Mutations in a nanobody against a rubrerythrin diiron-binding domain-containing protein

The nanobody covers a largely helical surface of its target, a rubrerythrin diiron-binding domain-containing protein, along with a short connecting loop and the C-terminal tail of the chain shown. All structures and binding outcomes here come from computation, and none has been measured.

Target sequence: MDLRKYTLEDLLLAAIKSEIESNEIYTKIAAKVKNGLLKDKLTFLAKEEQKHKEFIQKVYKKKFPKKKPLIPKTTPVPLPPLVIPDEDASLGNLLKNAMQAEQSAYDFYKSLAKQFTKDDKIRHTLSYFADMELQHYKILEIEKESMDRFEEADVYWPMVHAGP

Starting nanobody: QVQLVESGGGLVQAGGSLRLSCAASGFTYDIRIMAWYRQAPGKEREWVAAIDLLFDLTKYADSVKGRFTISRDNAKNTVYLQMNSLKPEDTAVYYCYVFSSGDYWGQGTQVTVSA

Modelled complex:
Amino acid sequence: MDLRKYTLEDLLLAAIKSEIESNEIYTKIAAKVKNGLLKDKLTFLAKEEQKHKEFIQKVYKKKFPKKKPLIPKTTPVPLPPLVIPDEDASLGNLLKNAMQAEQSAYDFYKSLAKQFTKDDKIRHTLSYFADMELQHYKILEIEKESMDRFEEADVYWPMVHAGP
Amino acid sequence: QVQLVESGGGLVQAGGSLRLSCAASGFTYDIRIMAWYRQAPGKEREWVAAIDLLFDLTKYADSVKGRFTISRDNAKNTVYLQMNSLKPEDTAVYYCYVFSSGDYWGQGTQVTVSA
């Protein structure tokens, strides 16, 4: 992902917007979960996205101390918007959308870290965020696989250990 | 060691009822999905009903909707299939299926519905 054609302000606002949206979707998915361990895991993911948002807000304040970060409805930065689906969206689609958002965030933070050649602390923190987004993707992948088996049970034919 | 034990199969007249049970034990990872499949002689195995234990969701094949109910005992990792208004075309071997860290199948229980 080539981020050099975007302003630093646009990049930071896009990151903040993305983290807000990720926190919201994880909170919504967690509200639908009955299993306590999975609910706790999804709640933890929401809290991690909140921490990412807070760090990016601090970077914004440092770089633009006389501005308030107004989150735009749309961004020129190529981060896919995470649409908060209505109540009739399938859980499989929610998980798929969250996985796509995590993959995009990974690519974004890896590229954004390269823009901070003169600030090692910010660069390393953004690289760490990229690694965390990849771990979030892997967690969701397991849950997506499980939901696929449920939602596609009528067409799913797993390799069989065979009964008698 | 992992075990799936089906029970409750048998012979029943059309219009009758049976309740199948699948008791799961020996799983080291959370059980995520439990389901019932069936296979009639000379036919391919087909899905009947599923329950997602994480989201507490149920789903049924069209051929059994309104007649069959899948349920669980949260305390025992046991899933039930209540089969009402049975028809001769419900005759099959019924298999329990579990998804956890992988796919697991029971040995099956015979259900025979006579006219």
């Amino acid at each position: 992902m080539d981020l050099r054609k975007y302003t630093l302000e646009d990049l930071l606002l896009a990151a903040i917007k993305s983290e807000i949206e990720s926190n919201e979707i994880y909170t919504k998915i967690a509200a639908k979960v009955k299993n306590g361990l999975l609910k706790d895991k999804l709640t933890f993911l929401a809290k991690e996205e909140q921490k990412h948002k807070e760090f990016i807000q601090k970077v914004y304040k440092k770089k633009f101390p006389k501005k308030k970060p107004l989150i735009p409805k749309t961004t020129p930065v190529p981060l896919p918007p995470l649409v908060i689906p209505d109540e009739d969206a399938s859980l499989g689609n929610l998980l798929k959308n969250a996985m796509q958002a995590e993959q995009s965030a990974y690519d974004f933070y890896k590229s954004l870290a390269k823009q901070f050649t003169k600030d090692d602390k910010i660069r390393h923190t953004l690289s760490y965020f990229a690694d965390m987004e990849l771990q979030h993707y892997k967690i969701l992948e397991i849950e997506k696989e499980s939901m696929d088996r449920f939602e596609e049970a009528d067409v799913y034919w797993p390799m069989v250990h065979a009964g008698p | 060691q992992v075990q799936l034990v089906e029970s409750g199969g048998g012979l029943v007249q059309a219009g009758g009822s049976l309740r199948l049970s699948c008791a799961a034990s020996g799983f080291t990872y959370d059980i995520r999905i439990m389901a019932w499949y069936r296979q009639a002689p000379g036919k391919e195995r087909e899905w009947v009903a599923a329950i997602d234990l994480l989201f507490d969701l149920t789903k049924y094949a069209d051929s059994v909707k309104g007649r069959f109910t899948i349920s669980r005992d949260n305390a025992k990792n046991t899933v039930y299939l209540q089969m009402n208004s049975l028809k001769p075309e419900d005759t099959a071997v019924y298999y329990c299926y579990v998804f956890s860290s992988g796919d697991y199948w029971g040995q099956g229980t015979q259900v025979t519905v006579s006219a």

Residues are numbered sequentially along each chain, without an antibody numbering scheme. Each round mutates the nanobody and compares it with the baseline, the best design up to that point.

1. With I33E applied, binding to the target is presumably reduced. In the baseline, I33 of CDR1 rests against target F150, whereas the variant cannot be placed with confidence. A charged carboxylate is probably a poor neighbour for this aromatic ring.

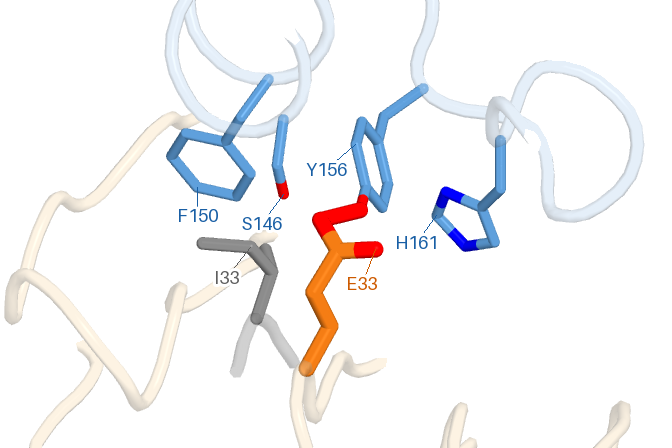
I33E near target S146, F150, Y156 and H161, with the old side chain in gray, the new one in orange and target residues in blue. Here and below, any dashes link polar atoms that lie close in one sampled model; a bond that most other predictions lack is treated as absent in the text.

2. Predicted affinity for the F99N variant goes down. F99 in CDR3 lies across target E145, S146 and R149, and with asparagine no reliable pose emerges. These helical residues are polar, but their carbon atoms offer a surface that a broad ring likely covers better than a small amide.

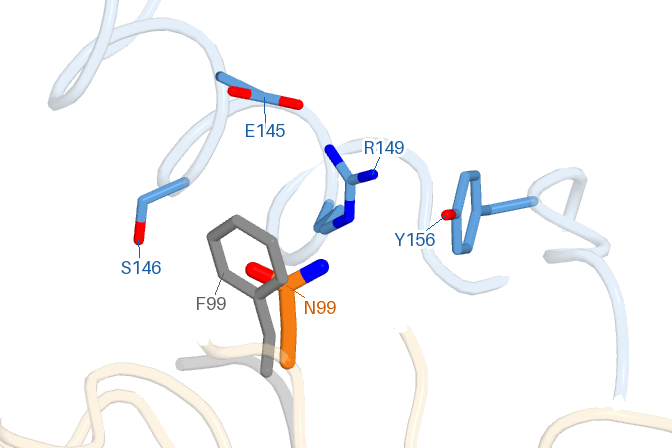
F99N laid onto the baseline pose, beside target E145, S146, R149 and Y156.

3. F55L within CDR2 is predicted to disfavor binding. F55 sits among target K32, V33, L38, L91 and M147, a mostly hydrophobic pocket, and the leucine variant has no dependable pose. Leucine is also nonpolar, so the size or flat shape of the ring seems to matter.

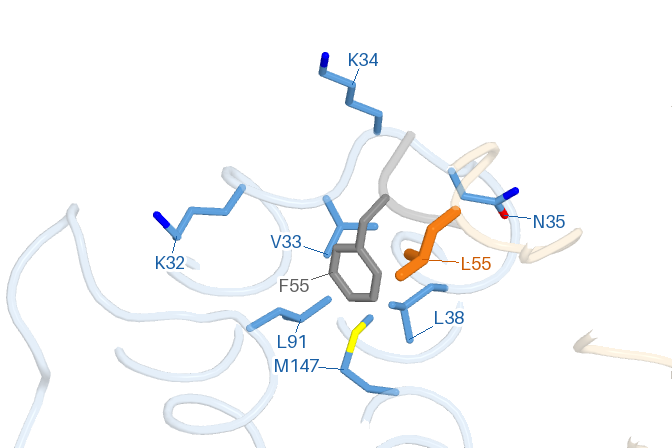
F55L among target K32, V33, L38, L91 and M147.

4. Per the model, Y97V probably impairs recognition of the target. Y97 in CDR3 only grazes target R149 and Y156, yet valine leaves the binding mode uncertain. Such light contact does not explain the loss.

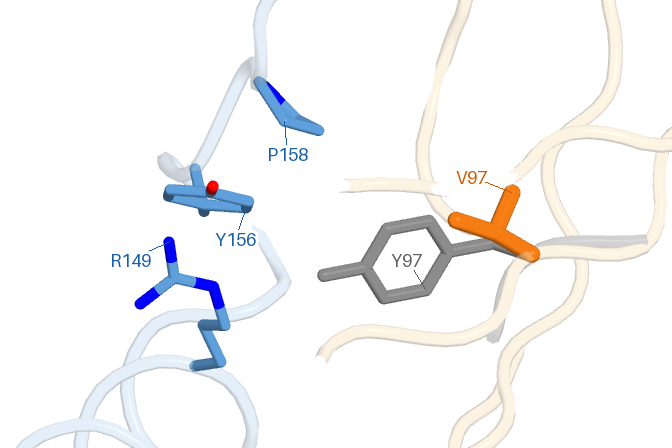
Y97V laid onto the baseline pose, near target R149, Y156 and P158.

5. Binding-wise, the Y97M variant is predicted to be impaired. Methionine is longer and more flexible than valine, but it too yields no trustworthy pose. Nonpolar reach alone apparently cannot replace the tyrosine at the edge of target R149 and Y156.

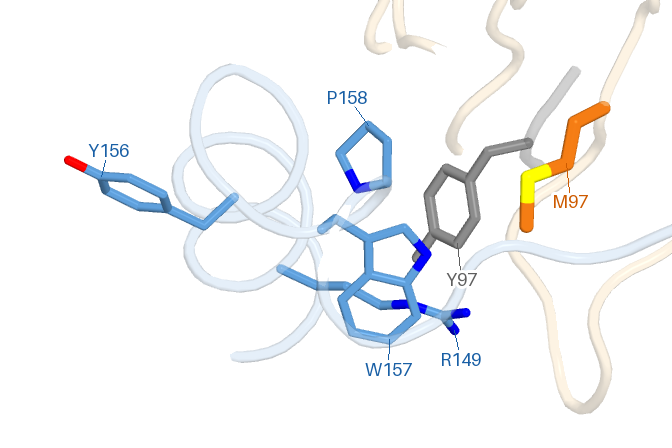
Y97M near target R149, Y156, W157 and P158.

6. With F55E applied, binding is expected to weaken. The complex is no longer modelled with confidence. Glutamate removes the ring and would bring a charge among target V33, L38, L91 and M147, where shedding its water is likely costly.

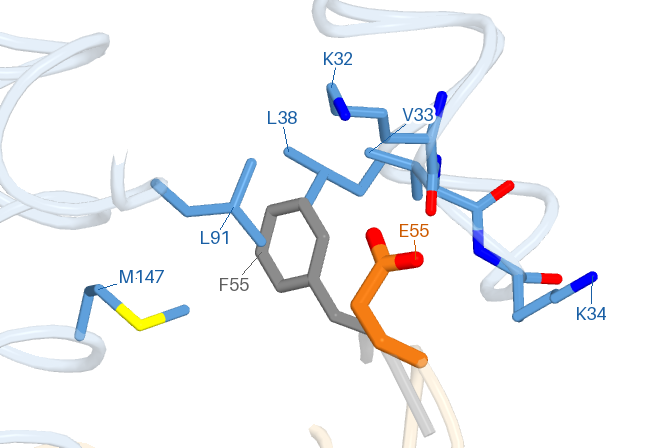
F55E laid onto the baseline pose, among target K32, V33, L38, L91 and M147.

7. Predicted affinity for the R32L variant falls. R32 in CDR1 forms a salt bridge with target E143 and leans on S146, while the variant finds no convincing placement. Leucine cannot pair with a carboxylate, so the missing salt bridge is a plausible cause.

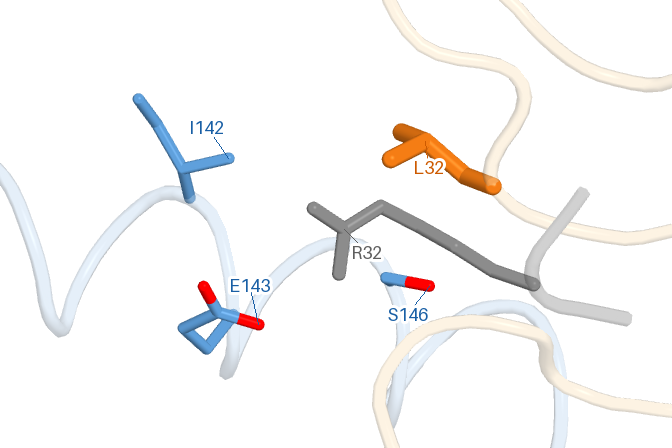
R32L beside target I142, E143 and S146.

8. Y97S within CDR3 disfavors binding in the prediction. The faint contact with target R149 and Y156 again gives way to an uncertain pose. Since a small polar residue also fares worse than tyrosine, the ring may support the nanobody's own binding face, although the target contacts cannot establish this.

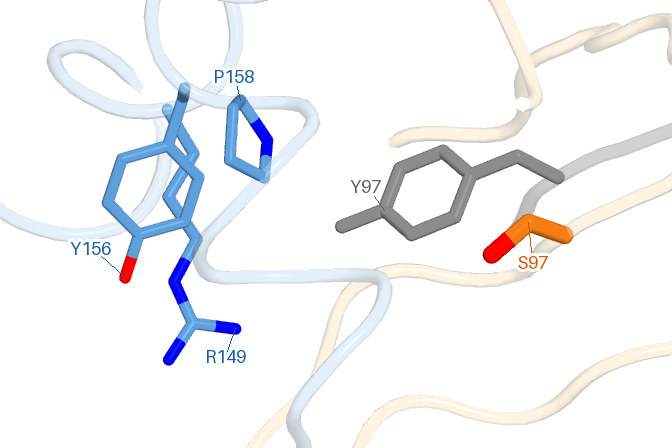
Y97S near target R149, Y156 and P158.

9. Per the model, I33V probably enhances recognition of the target. Valine keeps the contact that isoleucine makes with target F150, so no new interaction explains the gain. One possibility is that a nonpolar side chain shorter by one carbon fits the space more comfortably. I33V joins the baseline.

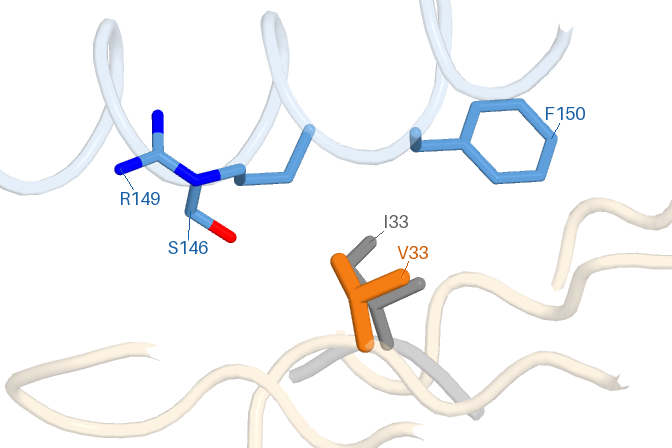
I33V beside target S146, R149 and F150.

10. The L54V/F99R variant is computed to be impaired in binding. L54 in CDR2 makes backbone hydrogen bonds with target K34 and N35 and packs against N35 and L38, whereas valine retains only L38. R99 holds no stable contact where F99 covered target E145, S146 and R149, perhaps because R149 repels it. The pose also shifts: nanobody L53 gains a backbone hydrogen bond to target N35, and F55 reaches target L95 and E143. Meanwhile, framework Y37 loses its hydrogen bond to target A153, and framework W47 leaves A153 and D154. Neither mutation can be blamed separately, and both are dropped.

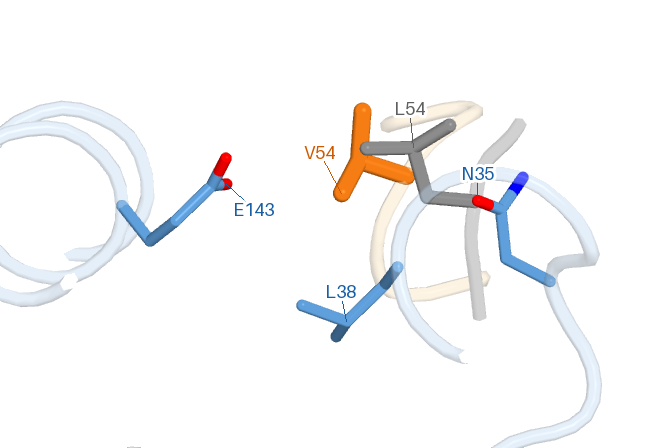
L54V beside target N35, L38 and E143.

11. With F99N applied to the baseline that now carries V33, binding is presumably much reduced. As in round 2, replacing the ring that covers target E145, S146 and R149 leaves no credible pose. The preference for phenylalanine over asparagine thus holds in both backgrounds.

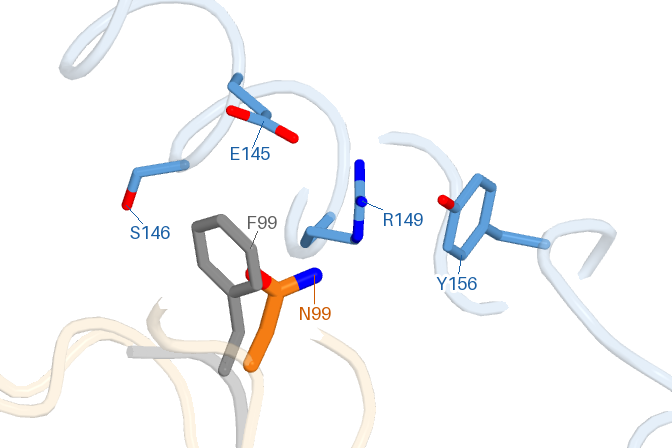
F99N laid onto the baseline pose, with target E145, S146, R149 and Y156.

12. Predicted affinity for the D52N/T58R variant goes up. In CDR2, N52 packs against target F150 as D52 did, and R58 only brushes that ring, like T58. Elsewhere, nanobody Y95 gains contact with target P164, and F99 with target I142. These additions may help, but the benefit cannot be assigned to either mutation. Both are carried forward.

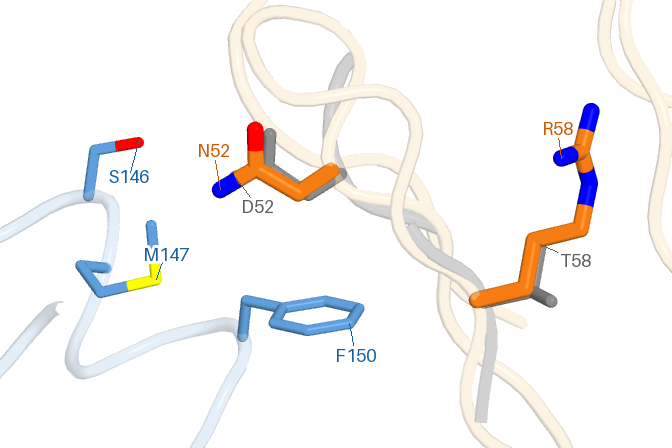
D52N/T58R near target S146, M147 and F150.

13. L54Y within CDR2 is predicted to favor binding. Tyrosine preserves leucine's backbone hydrogen bonds with target K34 and N35 and its packing against N35 and L38. The unchanged partners leave the gain unexplained, though a larger ring may cover this junction of loop and helix more fully. L54Y is retained.

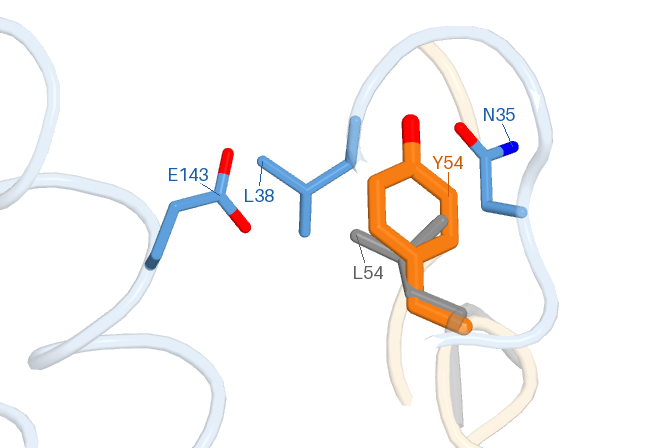
L54Y beside target N35, L38 and E143.

14. Per the model, N52E probably improves recognition of the target. Asparagine packs against target F150, and the longer glutamate reaches M147 as well. Nanobody V33 gains target R149 and L57 gains M147, while R32 and F99 lose target I142. The extra reach may tighten packing along the helix. Because the position is acidic again, removing its charge in round 12 seems not to have been essential. E52 enters the baseline.

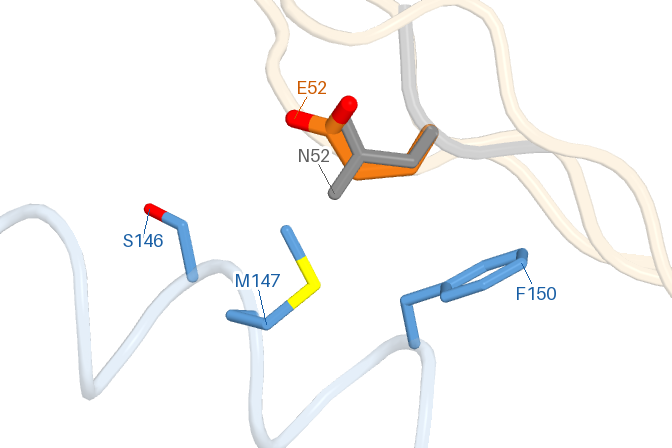
N52E beside target S146, M147 and F150.

15. Binding-wise, the F55L variant of this baseline is predicted to be severely impaired. F55 contacts target I29, K32, V33, L38, L91 and M147, of which leucine keeps only L38 and M147. Nanobody E52 trades its packing on M147 for a hydrogen bond to target S146, and Y54 loses its backbone hydrogen bond with target K34. An underfilled pocket appears to unsettle the neighbouring CDR2 residues, so F55 stays.

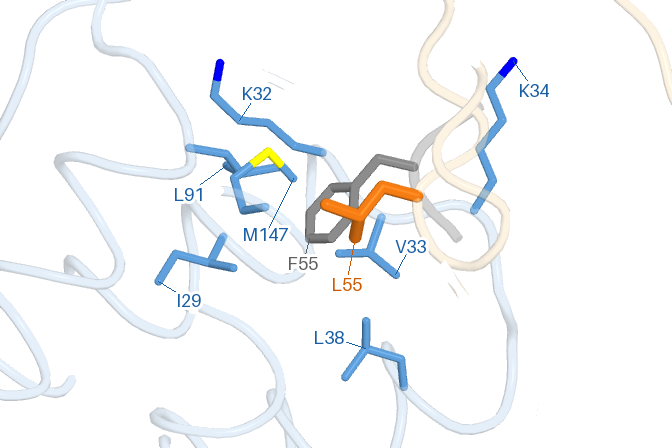
F55L among target I29, K32, V33, L38, L91 and M147.

16. With V33F applied, binding is expected to be greatly reduced. Phenylalanine touches target R149 and F150 just as valine does, so the contacts do not account for the drop. Crowding is a reasonable inference, consistent with the earlier advantage of valine over isoleucine. V33 stays.

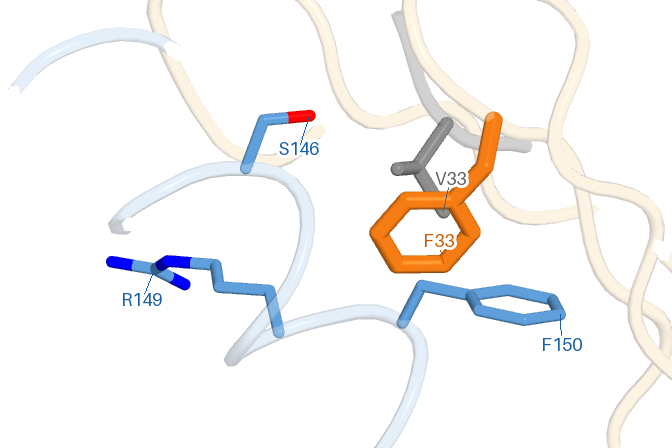
V33F beside target S146, R149 and F150.

The best design is the one from round 14, which differs from the start by I33V/D52E/L54Y/T58R. Its interface is modelled with confidence, and its predicted binding is far better than that of the starting nanobody.

Final nanobody: QVQLVESGGGLVQAGGSLRLSCAASGFTYDIRVMAWYRQAPGKEREWVAAIELYFDLRKYADSVKGRFTISRDNAKNTVYLQMNSLKPEDTAVYYCYVFSSGDYWGQGTQVTVSA

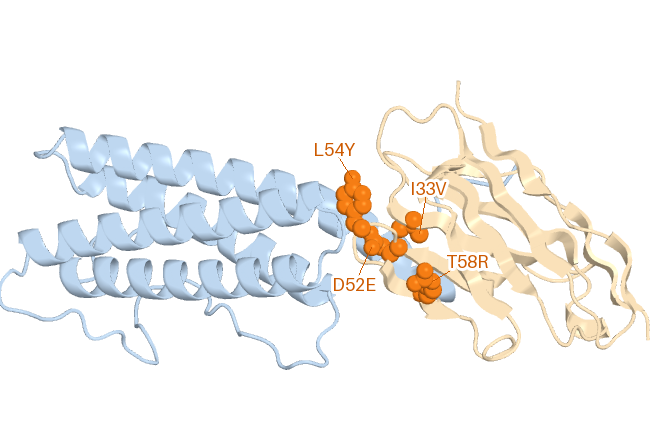
The final complex, with the target in pale blue, the nanobody in pale orange and side chains that differ from the start as orange spheres.

For this target, the predictions favor phenylalanine at nanobody position 55, filling the pocket around target L38, L91 and M147, and at position 99, covering target E145, S146 and R149. Target F150 is surrounded by nanobody V33, A50, E52, L57 and K59. Here, position 33 does best with a small nonpolar side chain, and position 52 with glutamate, which is long enough to reach target M147. Tyrosine is favored at 54, where the backbone pairs with target K34 and N35, and at 97 despite its scant contact. R32 supplies a positive charge for target E143, while R58 has support only as part of a pair.

Other contacts persist but are untested by mutation. Nanobody K59 and D103 form salt bridges with target D154 and R149, respectively, and framework Y37, R45, W47 and W105 hold the target from A153 to P158. The predictions argue against replacing the rings at 55, 97 or 99 with the nonaromatic residues tried, placing an acid or a bulky ring at 33, or giving up the salt bridge at 32.